# Nanobody design against nuclear transport factor 2-like

The target was nuclear transport factor 2-like, from Protostomia.

Target sequence: MAYNPQFSDIGSQFVQAYYQAYEAAANPEDRAVKLAGFYHDTCFFTFEDFAAQGKEAILNKIKSLPITKIAHNVTKCDCQPMADGGVIVMIIGQLKTDDDPPMPYAHTFILKADSNSFFIAHEFFRLCVHNF

Starting nanobody (VHH), numbered sequentially along the chain: QVQLQESGGGLVQAGGSLRLSCAKSGREDGPIKMGWFRQAPGKEREFVAAIIWPFNTTNYADSVKGRFTILRDKGMNTAYLQMNSLEPEDTAVYYCAALVLLEVNSEIEVFWGQGTQVTVSS

Backbone model:
Amino acid sequence: MAYNPQFSDIGSQFVQAYYQAYEAAANPEDRAVKLAGFYHDTCFFTFEDFAAQGKEAILNKIKSLPITKIAHNVTKCDCQPMADGGVIVMIIGQLKTDDDPPMPYAHTFILKADSNSFFIAHEFFRLCVHNF
Amino acid sequence: QVQLQESGGGLVQAGGSLRLSCAKSGREDGPIKMGWFRQAPGKEREFVAAIIWPFNTTNYADSVKGRFTILRDKGMNTAYLQMNSLEPEDTAVYYCAALVLLEVNSEIEVFWGQGTQVTVSS
Repeated sequence: MAYNPQFSDIGSQFVQAYYQAYEAAANPEDRAVKLAGFYHDTCFFTFEDFAAQGKEAILNKIKSLPITKIAHNVTKCDCQPMADGGVIVMIIGQLKTDDDPPMPYAHTFILKADSNSFFIAHEFFRLCVHNF
Repeated sequence: QVQLQESGGGLVQAGGSLRLSCAKSGREDGPIKMGWFRQAPGKEREFVAAIIWPFNTTNYADSVKGRFTILRDKGMNTAYLQMNSLEPEDTAVYYCAALVLLEVNSEIEVFWGQGTQVTVSS
């Protein structure tokens, strides 16, 4: 096993591609289609209080989200290499959905290599809302 | 100033249903999250349900899962709590809460309603 020296470029380029695909979708159904290639059947996904494993369950959750327009304003994108050549990515930023107020969020990916590309092995997404 | 107005409370027999409303008014800043809490006599206020504006993500207390549903109006500053299969243990004052990101200072503040009584008999 070896650390990938390109971890920072891989992580930041992955986030750009992922958010571009997420934001380019015309509707929730199209979003699931555009994101399908990022996920593997072994992926673990936490989205707020929803948790699942497997590509189909994850894409069904994404499809269920009632949003059309979304923009991610990334504040920080931190990447770290993993011993198996994977990449840890941690993001904080603000997102704007439809006519909703902007929301701070945190987003984490664990990326693993598959042939000549990377896929999401683990993902966490959480709106950074306190108080209750 | 942000104000929350609850409505829909009242007296109902066990097994019955009620729908609570919470309307936010005052500032143009939309809510980012709205929720319901309840407080029975002699008990602490407890979480019941919440809905987050992005994604309409919902959370429920275990004691109400499957019986209560939280909803919101698209484009409106209103949340609803549909309460089905009511039990005497659901008797409480129900409080609405809203989290608002205030544009003027970029702070998230919580606002509370005055509460509405729900009484489930026999």

All structures and binding effects described here were computed, and none were measured.

## Candidate 1: p.Thr57Val

With p.Thr57Val in the binder's CDR2, predicted binding was stronger than for the starting design. Threonine and valine both lay against Glu48 in a target loop, so the substitution kept that contact while exchanging a hydroxyl for a methyl group. Nearby, binder Pro54 gained a contact with target Leu95, and binder Phe55 with target Thr97. The similarly shaped but less polar side chain may have helped CDR2 settle against these strand residues. This candidate became the current lead.

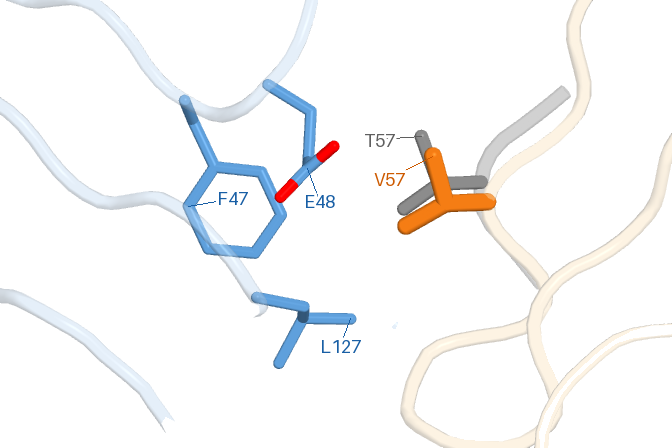
Close-up of p.Thr57Val with target Phe47, Glu48 and Leu127, showing the old side chain in gray, the new one in orange and the target residues in blue. Each close-up shows one of several predicted models, with close polar atoms joined by dashes; the text counts only contacts that most of the models share.

## Candidate 2: p.Gly30Phe/p.Leu99His/p.Ile108Arg

The combination p.Gly30Phe/p.Leu99His/p.Ile108Arg was predicted to destabilize the complex relative to the current lead. In the lead, Gly30 in CDR1 only grazed target Pro101. In CDR3, Leu99 rested on target Asn131 and Phe132, and Ile108 brushed target Cys128. The candidate could not be placed reliably on the target, so its new contacts were unknown. Added bulk at 30, a polar ring at 99 or a positive charge at 108 could each have been responsible, and the set was dropped.

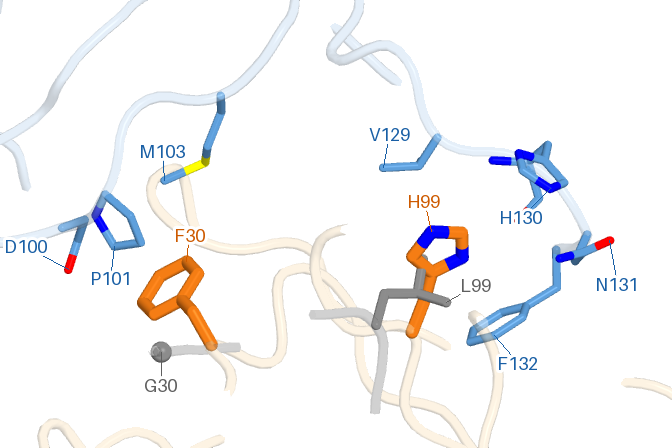
Close-up of p.Leu99His and p.Gly30Phe with target Asp100, Pro101, Met103 and Val129 through Phe132.

## Candidate 3: p.Leu99Pro

The binder carrying p.Leu99Pro alone was predicted to bind more weakly than the current lead. Leucine had reached both Asn131 and Phe132 at the end of the target chain, whereas proline kept only Phe132. Proline has a shorter reach and also restricts the backbone, either of which could have spoiled the fit of CDR3. Leu99 was retained.

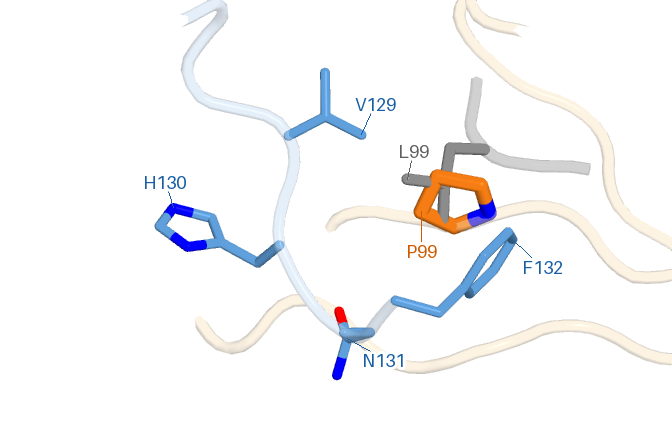
Close-up of p.Leu99Pro with target Val129, His130, Asn131 and Phe132.

## Candidate 4: p.Lys33Phe

Predicted binding was far weaker than the current lead's after p.Lys33Phe in CDR1. Binder Lys33 had both lain against target Phe132 and formed a hydrogen bond to its backbone. With phenylalanine, no dependable model of the complex emerged. An aromatic ring offers nonpolar surface but cannot replace lysine's hydrogen-bonding amine, so a lost polar anchor was a plausible cause, as was the ring's greater width. The lead kept Lys33.

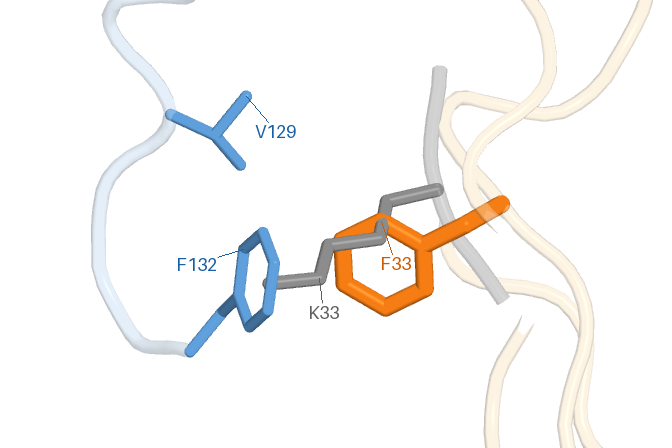
Close-up of p.Lys33Phe with target Val129 and Phe132.

## Candidate 5: p.Leu99Phe

The CDR3 substitution p.Leu99Phe was predicted to destabilize the complex greatly compared with the current lead. Leucine's contacts with target Asn131 and Phe132 gave way to an uncertain binding arrangement. Phenylalanine is also hydrophobic, so nonpolar character alone was evidently insufficient. Together with the proline result, and consistent with the histidine-containing set, this suggested that the site suited leucine's size and flexible, branched shape. The substitution was rejected.

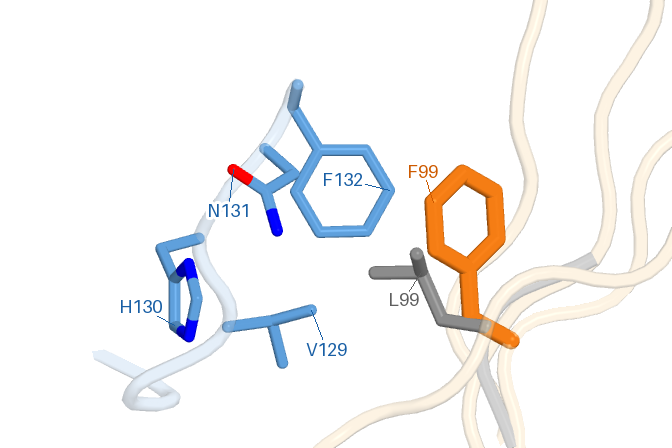
Close-up of p.Leu99Phe with target Val129, His130, Asn131 and Phe132.

## Candidate 6: p.Gly35Phe

With p.Gly35Phe in CDR1, the binder was predicted to bind much more weakly than the current lead. Gly35 had made only marginal contact with target Phe132, and the substituted binder had no well-defined position on the target. Glycine's lack of a side chain probably left room for the target's ring, which a binder phenylalanine would have competed for. Gly35 stayed.

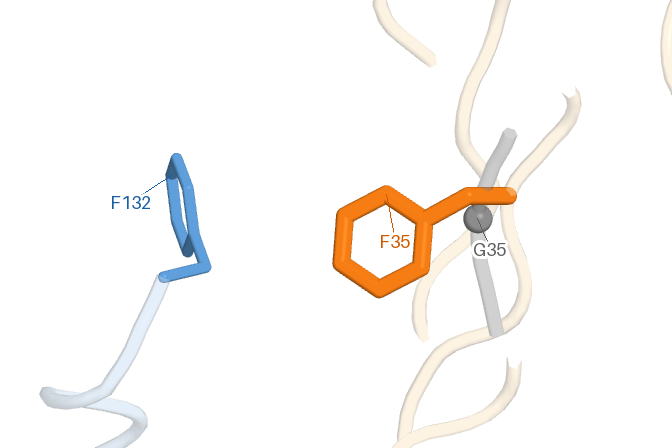
Close-up of p.Gly35Phe with target Phe132.

## Candidate 7: p.Val104Asp

Predicted binding was essentially unchanged from the current lead by p.Val104Asp. Neither valine nor aspartate at this CDR3 position touched the target consistently, which may explain why a new negative charge was tolerated. Binder Pro54 lost its contact with target Leu127, without an evident overall cost. The lead remained as it was.

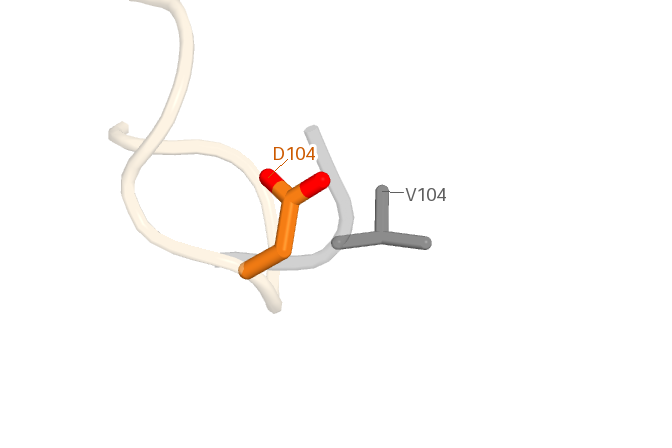
Close-up of p.Val104Asp, with no target residue near enough to be drawn.

## Candidate 8: p.Leu101Val

The substitution p.Leu101Val in CDR3 left predicted binding about level with the current lead. Binder Leu101 had skimmed target Gln94 and Pro102, and the shorter valine made no lasting contact. Those light touches apparently contributed little in this design. Leucine was kept.

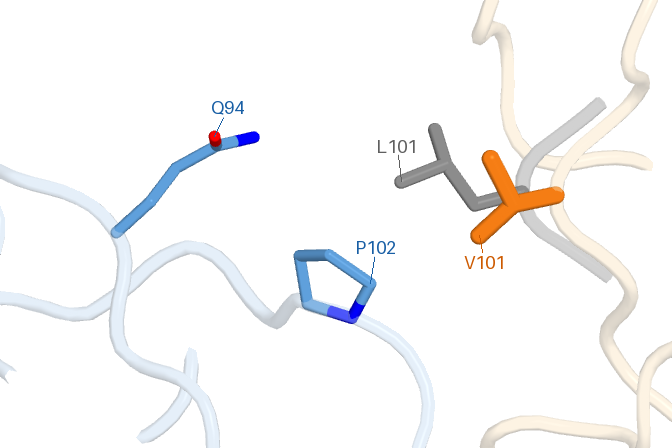
Close-up of p.Leu101Val with target Gln94 and Pro102.

## Candidate 9: p.Gly35Trp

For p.Gly35Trp, predicted binding was much weaker than for the current lead. Where glycine had sat at the edge of target Phe132, tryptophan yielded no trustworthy bound structure. Both large aromatic side chains tried here thus behaved alike, supporting the inference that this position had to leave space free. The candidate was discarded.

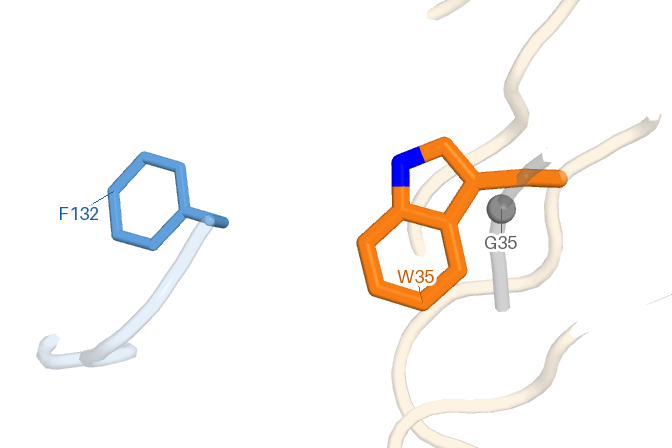
Close-up of p.Gly35Trp with target Phe132.

## Candidate 10: p.Pro31Ile/p.Trp53Phe/p.Glu107Leu

Together, p.Pro31Ile/p.Trp53Phe/p.Glu107Leu were predicted to stabilize the complex relative to the current lead. In CDR1, Ile31 grazed target Pro101 just as proline had. In CDR2, Trp53 had rested on target Asp100 and Pro101, while the smaller phenylalanine only brushed Asp100. Neither residue at CDR3 position 107 engaged the target steadily.

The contacts gained were elsewhere: binder Ile52 met target Val129, binder Pro54 met target Asp100 while leaving Leu95, and framework Lys74 reached target Asp98. The binder may have reseated against this acidic loop, but no substitution could be credited individually. All three were carried into the new current lead.

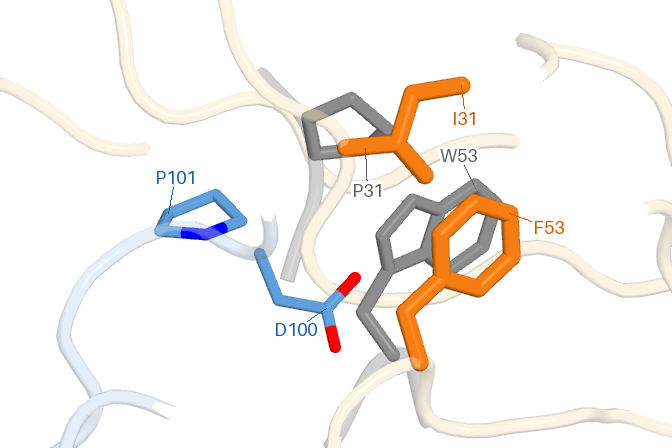
Close-up of p.Trp53Phe and p.Pro31Ile with target Asp100 and Pro101.

## Candidate 11: p.Leu101Gln

The p.Leu101Gln candidate was predicted to bind more weakly than the current lead. In this lead, binder Leu101 lay against target Pro101. Glutamine preserved that contact, but binder Pro54 lost target Asp100. A polar amide is probably a poorer partner for a proline ring than leucine is. The earlier tolerance of valine fitted a preference for nonpolar residues, although it was seen in a different lead. Leu101 was retained.

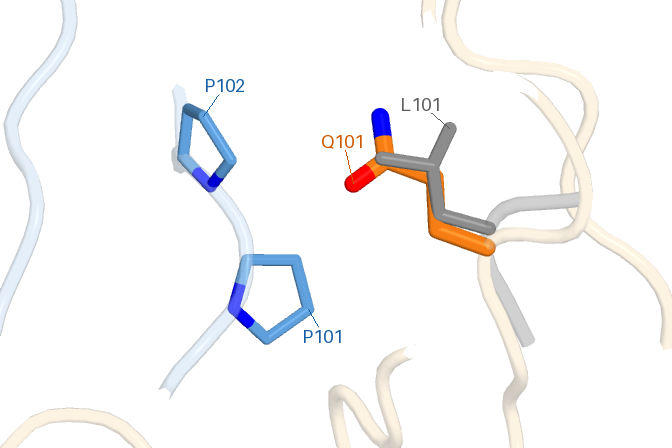
Close-up of p.Leu101Gln with target Pro101 and Pro102.

## Candidate 12: p.Ser106Arg

Compared with the current lead, p.Ser106Arg made no appreciable difference to predicted binding. Serine at this CDR3 position had no persistent target contact, and the longer, positively charged arginine found none either. Like binder position 104, it appeared to lie outside the interface. The substitution was not adopted.

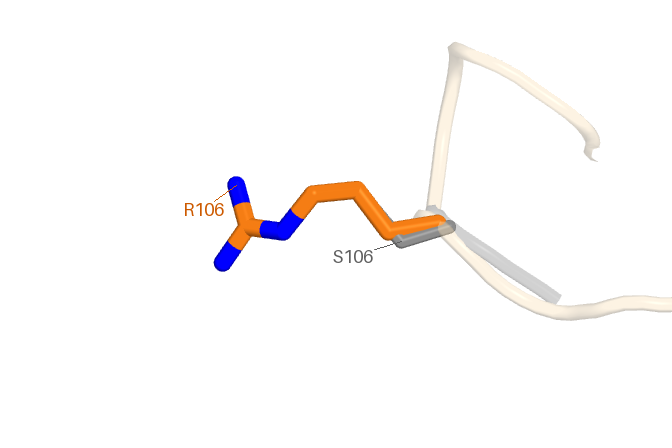
Close-up of p.Ser106Arg, with no target residue within drawing range.

## Candidate 13: p.Gly30Gln/p.Phe53Tyr/p.Ile108Leu

Predicted binding was weaker with p.Gly30Gln/p.Phe53Tyr/p.Ile108Leu than with the current lead. Gln30 made fuller contact with target Pro101 than glycine had. Tyr53 only brushed target Asp100, and Leu108 target Asn131, like the residues they replaced. Meanwhile, binder Pro54 lost target Asp100 and binder Leu101 lost target Pro101. The new side chain at 30 may have nudged this target loop away from its other partners, though the effects could not be separated. None of the substitutions was kept.

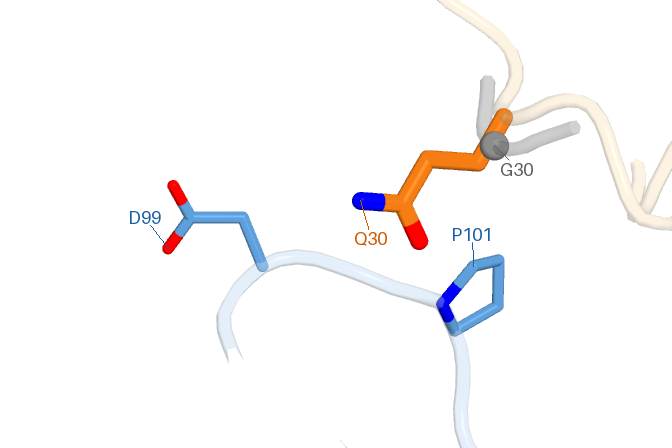
Close-up of p.Gly30Gln with target Asp99 and Pro101.

## Candidate 14: p.Pro54Ala

The CDR2 substitution p.Pro54Ala was predicted to stabilize the complex greatly relative to the current lead. Alanine touched target Asp100 and Met103, as proline had, but the contacts around it shifted. Binder Ile52 exchanged target Val129 for Glu48, binder Phe55 gained target Met103 while losing Leu65 and Ile70, and binder Asn59 reached target Asp49.

Removing the proline ring reduces bulk and frees the backbone, which may have let CDR2 fit better between the target's strands and loops. This candidate became the current lead.

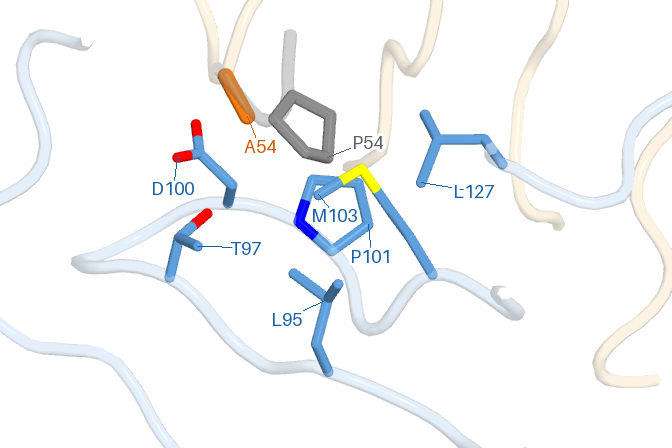
Close-up of p.Pro54Ala with target Leu95, Thr97, Asp100, Pro101, Met103 and Leu127.

## Candidate 15: p.Gly30Ile

With p.Gly30Ile in CDR1, the binder was predicted to bind far more weakly than the current lead. Isoleucine turned glycine's light touch on target Pro101 into a firmer contact. However, binder Ile52 lost target Leu127, and Ala54 lost target Asp100 and Met103. A side chain here probably propped the binder away from its CDR2 contacts, or disfavored a backbone shape open to glycine. Either reading also fitted the sets containing Phe30 and Gln30. Gly30 was retained.

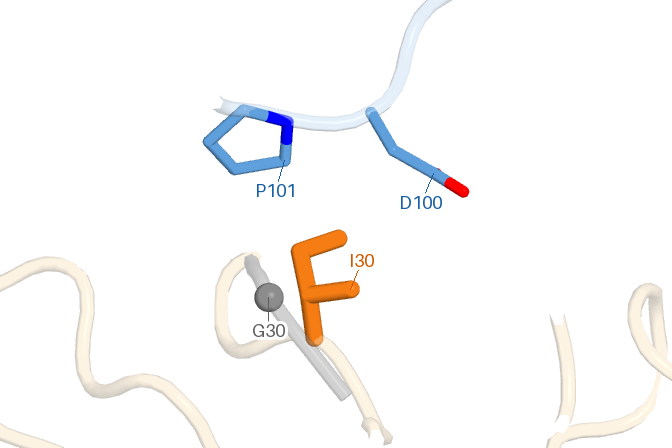
Close-up of p.Gly30Ile with target Asp100 and Pro101.

## Final design

The best design overall was candidate 14, carrying p.Pro31Ile/p.Trp53Phe/p.Pro54Ala/p.Thr57Val/p.Glu107Leu. It was predicted to bind far more tightly than the starting nanobody, and its interface was modelled with confidence.

Final sequence: QVQLQESGGGLVQAGGSLRLSCAKSGREDGIIKMGWFRQAPGKEREFVAAIIFAFNVTNYADSVKGRFTILRDKGMNTAYLQMNSLEPEDTAVYYCAALVLLEVNSLIEVFWGQGTQVTVSS

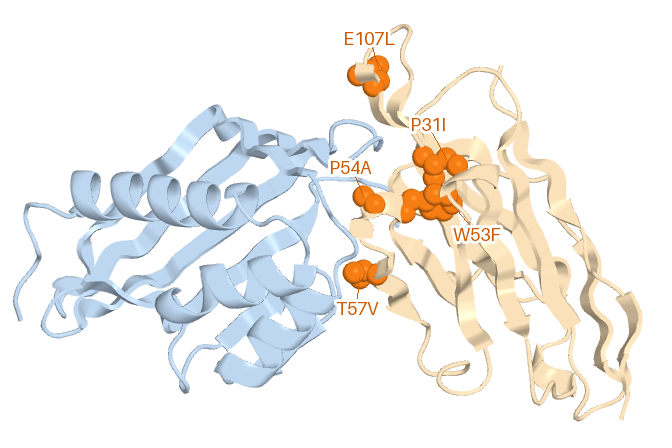
The whole final complex, with the target in pale blue, the binder in pale orange and the side chains that differ from the start as orange spheres.

## What the target wants from a binder

The predictions favored a snug, largely nonpolar site for target Phe132, formed by binder Lys33, Phe37, Ala50, Ala97 and Leu99. They favored lysine at 33 with its hydrogen bond to the target backbone, leucine at 99 and an unfilled space at Gly35.

In CDR2, the aromatic Phe55 covered a hydrophobic patch of target Phe47, Ile67, Leu95, Met103, Phe125 and Leu127, although it was never varied. Beside it, the predictions favored a small alanine over proline at 54 and valine over threonine at 57. Polar contacts, also untested by substitution, completed the modelled interface: binder Asn59 hydrogen-bonded to target Asp49, and binder Lys74 formed salt bridges with target Asp99 and Asp100. Nonpolar Leu101 of the binder suited the target's Pro101 and Pro102.

The predictions argued against large side chains at binder positions 30 and 35, phenylalanine at 33, proline or phenylalanine at 99, and glutamine at 101. The charges tried at 104 and 106, away from the target, made little difference.